The starting design was a 64-residue helical minibinder, modelled against the strands and loops of its target, a DUF1579 domain-containing protein.

Target sequence: MAEQAAAPAEPAGASPQKPCSSEQHRQFDFWIGDWTVTQNGQPAGANTIELRHDGCVLSEAWTSVSGWSGSSLNVYDQASGRWHQTWVDASGVLLLLDGGFTDGHMVLSGTRAGPDGREVMNRIRWTPNADGSVRQHWQTSADGKSWTTVFDGQYVRVR

Starting design: MDEFIKKHLRKLAEIFKKNDYTDEQKKQIIKNFFATHFANYALDEKEIDEEVDEMLKYVEEKLK

On the binder's first helix, Phe4, His8, Lys11, Leu12 and Ile15 covered a patch formed by target Val65, Ser66, Trp68 and Ser91. The second helix ran from target Gln42 past the aromatic Phe151 and Trp138 to Arg112 and Pro115. Along the way, binder Asn32 hydrogen-bonded to the target's Gln39 side chain and nearby backbone.

All structures and effects described here came from computational prediction, and none was confirmed by experiment. Each mutant was built on and compared with the baseline, the best design up to that point.

## Tyr21Asn + Asn40Trp + Ile48Phe

Together, Tyr21Asn + Asn40Trp + Ile48Phe were expected to reduce affinity. Binder Asn40, late in the second helix, had hydrogen-bonded to target Arg112. Tryptophan reached target Val93 but gave up that bond, while the other replacements lost only glancing contacts. No single replacement could be blamed.

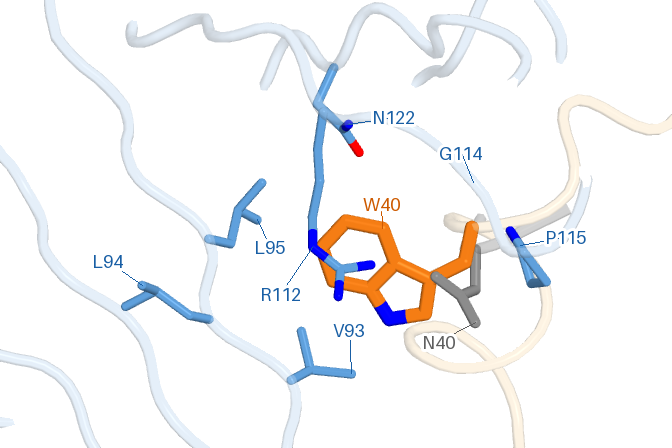
Asn40Trp, with the old side chain in gray, the new one in orange and target residues including Val93, Arg112 and Pro115 in blue. The close-ups each come from a single predicted structure, whose polar contacts are dashed; only those that persist from model to model count as bonds in the text.

## Asn40Thr

Asn40Thr left predicted affinity essentially unchanged, and the baseline stayed. Threonine remained against target Pro115 without bonding to Arg112, suggesting that this hydrogen bond was dispensable with a small polar side chain in place.

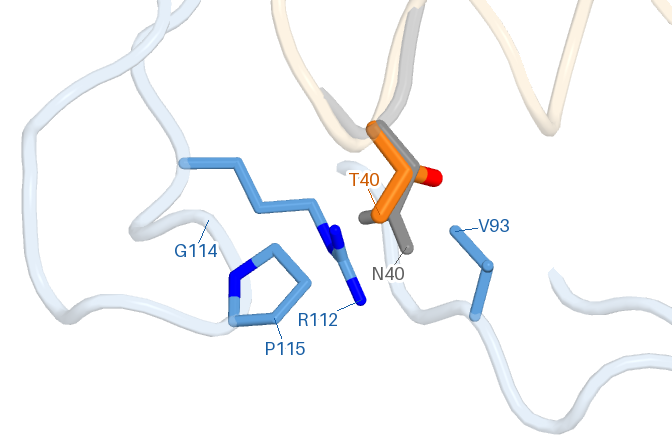
Asn40Thr beside target Val93, Arg112 and Pro115.

## Ile29Ser

Ile29Ser was expected to enhance affinity and became the baseline. In the second helix, isoleucine had rested against target Gln42 and Pro43, whereas serine only grazed Gln42. Hydrogen bonds shifted elsewhere: binder His8 gained one to the target's Ser66 backbone and binder Asn32 one to target Asn40, while others disappeared. The benefit may have come from a reseating of the binder.

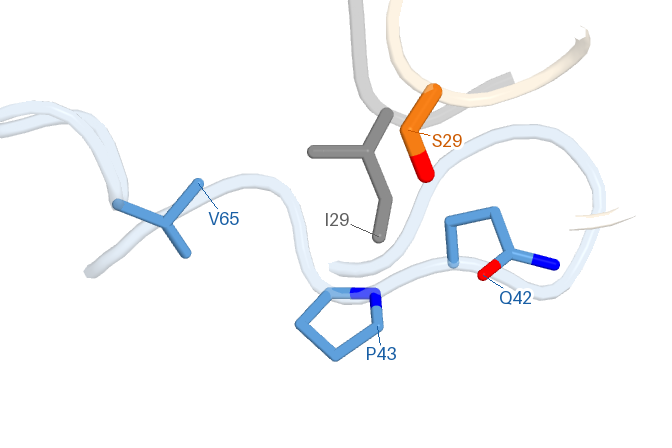
Ile29Ser near target Gln42, Pro43 and Val65.

## Gln28Tyr

On the Ser29 baseline, Gln28Tyr was expected to reduce affinity sharply. The second-helix glutamine had touched target Asn40 and Gln42, but tyrosine kept only the former. Binder Asn32 and Thr36 also lost hydrogen bonds, so the rigid ring may have disturbed the helix's fit along this polar patch.

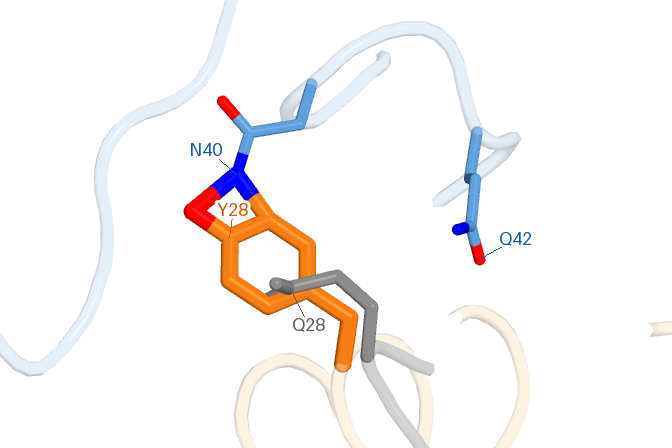
Gln28Tyr facing target Asn40 and Gln42.

## Ile15Phe + Asn32Tyr + Tyr41Val

For Ile15Phe + Asn32Tyr + Tyr41Val, a large reduction in affinity was predicted. Binder positions 15 and 41 kept their target partners, Val65 and Pro115. Tyr32 reached target Phe151 and bonded to the Ala44 backbone, but lost asparagine's bonds to target Gln39 and Asn40. That exchange was a plausible cause, although it was not tested alone.

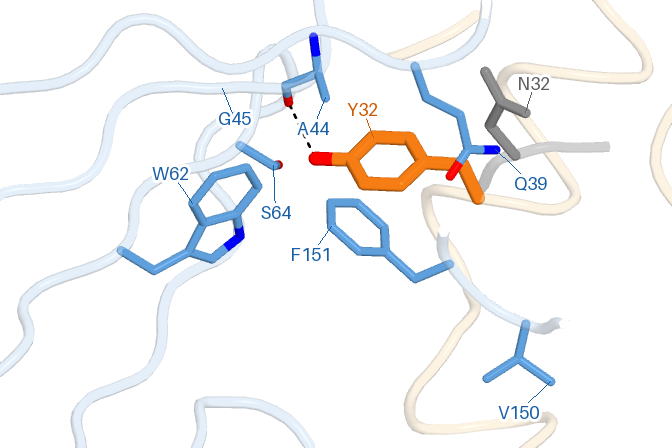
Asn32Tyr among target Gln39, Ala44 and Phe151.

## Ala35Gly

Ala35Gly was expected to reduce affinity. Alanine had sat against target Val150, which glycine hardly reached. Removing the methyl group probably cost nonpolar contact, and glycine's flexibility may also have loosened the second helix.

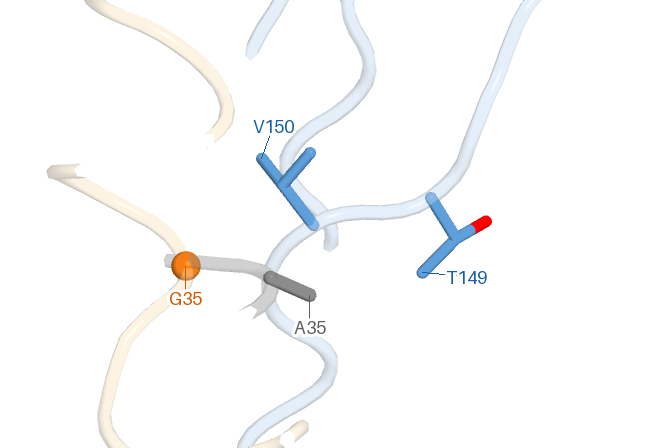
Ala35Gly next to target Thr149 and Val150.

## Thr36Phe

Thr36Phe greatly reduced predicted affinity. This second-helix threonine had touched target Trp138 and hydrogen-bonded to the Val150 backbone through both its side chain and its main chain. Phenylalanine met target Trp68 and Trp138 but made neither bond. Added aromatic contact apparently could not make up for the lost attachment to the strand.

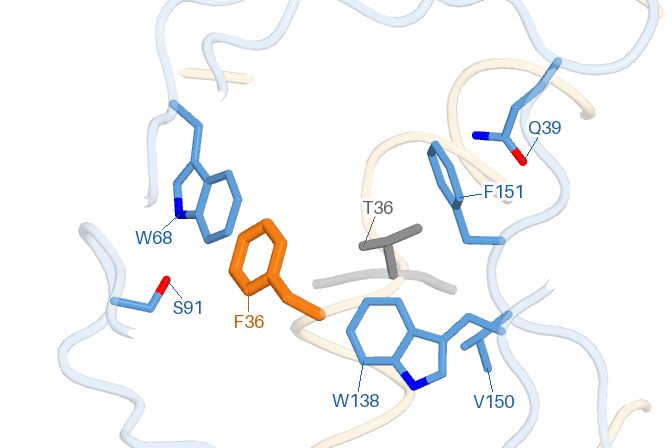
Thr36Phe among target Trp68, Trp138 and Val150.

## Asn40Tyr

With Asn40Tyr, affinity was expected to fall steeply. In this baseline the binder's asparagine simply leaned on target Arg112. Tyrosine extended the contact to Gly114 and Pro115, but distant binder His8 lost its bond to the target's Ser66 backbone. As with tryptophan earlier, a large ring here may have shifted the binder unfavorably.

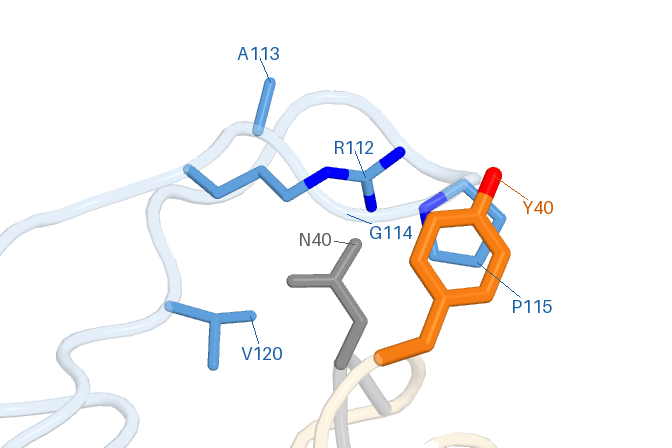
Asn40Tyr beside target Arg112, Gly114 and Pro115.

## Leu43Thr

Leu43Thr was expected to reduce affinity substantially. This loop position kept its backbone hydrogen bond to target Thr148, and threonine added contacts with target Val120, Thr140, Ser141 and Ala142. However, binder Thr36 lost its contact with target Trp138 and its main-chain bond to Val150. The loop seemed to settle closer at the second helix's expense.

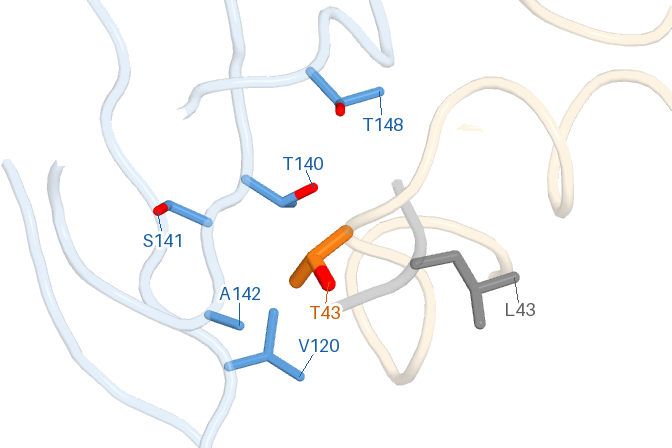
Leu43Thr near target Val120, Thr140 and Thr148, with the old binder overlaid on the new pose.

## His37Phe

His37Phe brought a large reduction in expected affinity. The second-helix histidine had hydrogen-bonded to target Ser91. Phenylalanine, whose ring lacks polar atoms, found no lasting partner. With no other contact changes, the lost bond was the likeliest explanation.

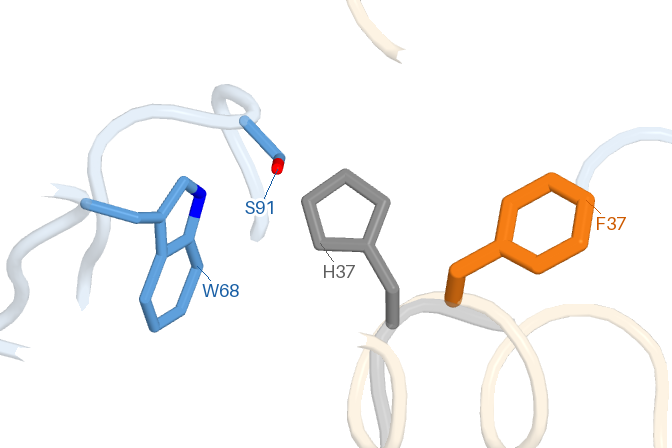
His37Phe near target Trp68 and Ser91.

## Lys11Thr + Leu12Val + Ile15Phe

The first-helix mutant Lys11Thr + Leu12Val + Ile15Phe was expected to reduce affinity strongly. Thr11 still met target Ser66, but Val12 only brushed it, Phe15 lost touch with target Val65, and binder His8 lost a bond to Ser66. Threonine and valine also favor helices less than the residues they replaced, though the individual effects could not be separated.

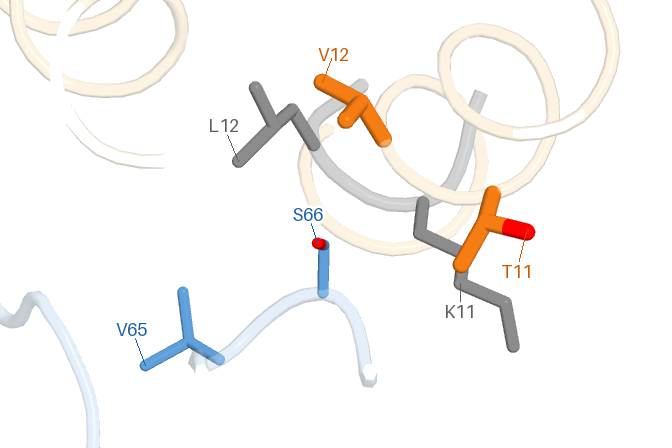
Lys11Thr and Leu12Val opposite target Val65 and Ser66.

## Gln25Thr + Asn32Tyr + Ala35Trp

Gln25Thr + Asn32Tyr + Ala35Trp, all on the second helix, greatly reduced modelled affinity. Thr25 stayed against target Gln42, Tyr32 lost asparagine's hydrogen bonds, and Trp35 reached target Trp68, Trp138 and Phe151. Binder Thr36 and His37 lost their bonds too, suggesting that the two bulky rings crowded out polar interactions.

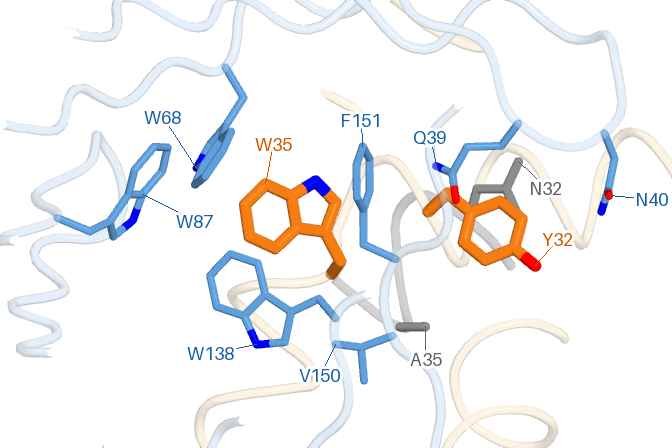
Asn32Tyr and Ala35Trp among target Gln39, Trp68, Trp138 and Phe151.

## Ile15Met

Ile15Met was expected to leave affinity about the same and was not kept. Methionine touched target Val65 just as isoleucine had, so either aliphatic side chain seemed adequate at this first-helix site.

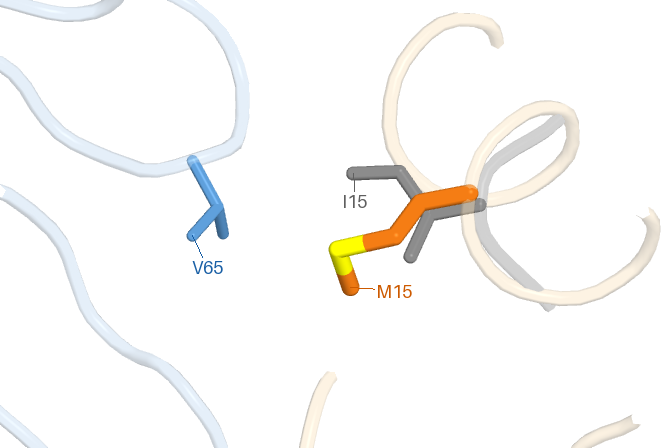
Ile15Met beside target Val65.

## Phe33Val

Phe33Val was expected to enhance affinity, and it joined Ser29 in the baseline. Phenylalanine had made no consistent target contact in the preceding baseline, whereas valine touched target Ser66. Binder Phe4 gained contact with target Ala90 and Ser91, and binder Gln28 bonded to target Asn40, although binder Asn32 lost bonds. The smaller side chain may have let the second helix fit more easily beside the target's Ser66 loop.

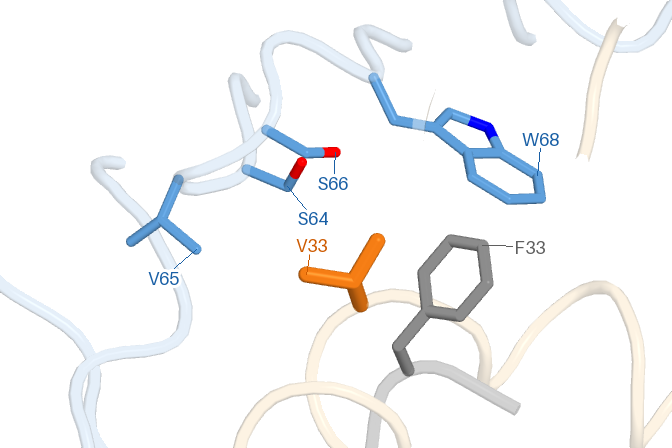
Phe33Val near target Ser64, Ser66 and Trp68.

## Lys17Asp + Ala35Pro + Asn40Gln

Lys17Asp + Ala35Pro + Asn40Gln made little difference to predicted affinity and were not carried forward. Binder position 17 stayed off the interface. Pro35 kept alanine's contacts with target Trp138 and Phe151 and added Val150, while Gln40, another amide, preserved the bond this baseline made to target Arg112. The interface chemistry was largely conserved, though opposing effects could have cancelled.

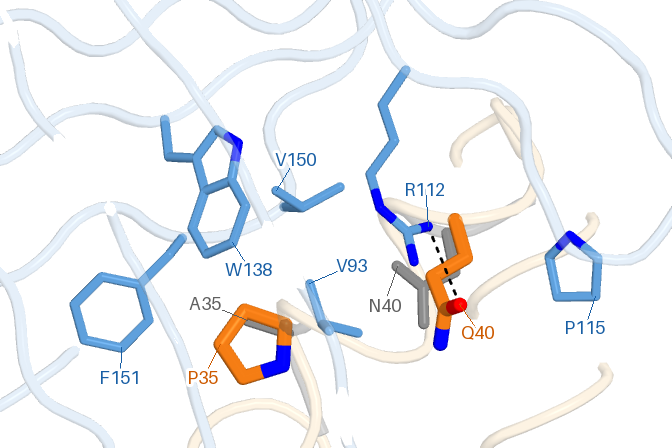
Asn40Gln and Ala35Pro with target Arg112, Pro115, Trp138 and Phe151.

## Ser29Ile + Ala42Gly + Leu56Phe

Ser29Ile + Ala42Gly + Leu56Phe were expected to enhance affinity, and all were kept. Restored Ile29 again lay against target Gln42 and Pro43, and binder Asn32 regained its bond to the target's Gln39 backbone. In the binder's loop, Ala42 had contacted target Val120 and Ala142, whereas glycine only skimmed Val120 and Thr140. Position 56 stayed off the interface. The contacts did not establish which replacement helped, particularly as serine had earlier outperformed isoleucine at position 29.

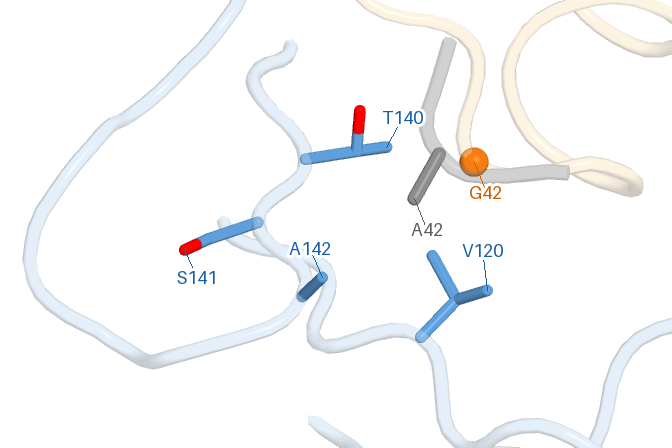
Ala42Gly near target Val120, Thr140 and Ala142.

## The resulting design

This last mutant was the best overall, with predicted affinity far above that of the start, from which it differed by Phe33Val + Ala42Gly + Leu56Phe.

Final design: MDEFIKKHLRKLAEIFKKNDYTDEQKKQIIKNVFATHFANYGLDEKEIDEEVDEMFKYVEEKLK

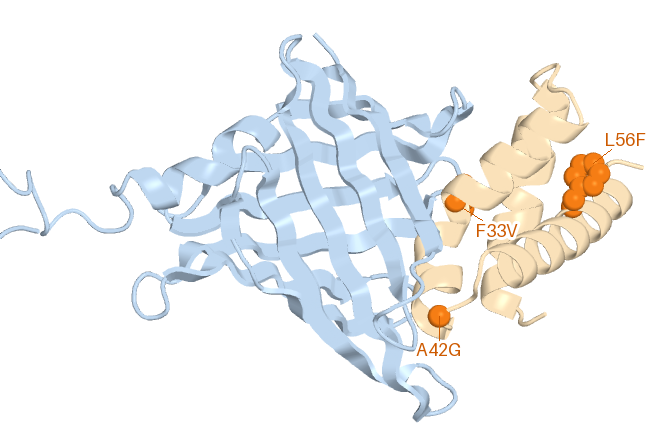
The final complex, with the target in pale blue, the binder in pale orange and side chains that differ from the start as orange spheres.

The predictions favored a binder whose second helix carried most of the interface, supported by Phe4 and His8 around target Ser66, Trp68 and Ser91. Polar side chains suited binder positions 28, 32, 36 and 37: glutamine, asparagine, threonine and histidine, respectively, although their hydrogen bonds varied between models and Asn32 was never replaced alone. Compact nonpolar residues suited positions 33 and 35, leucine was preferred to threonine at 43, and position 40 accepted modest polar side chains. The preference at 29 may have depended on the surrounding sequence.

The predictions disfavored glycine at 35 and large aromatic replacements at 28, 36, 37 and 40, as well as combinations placing such rings at 32 or 35. Against this target, extra contact generally fared poorly when it came at the cost of existing hydrogen bonds.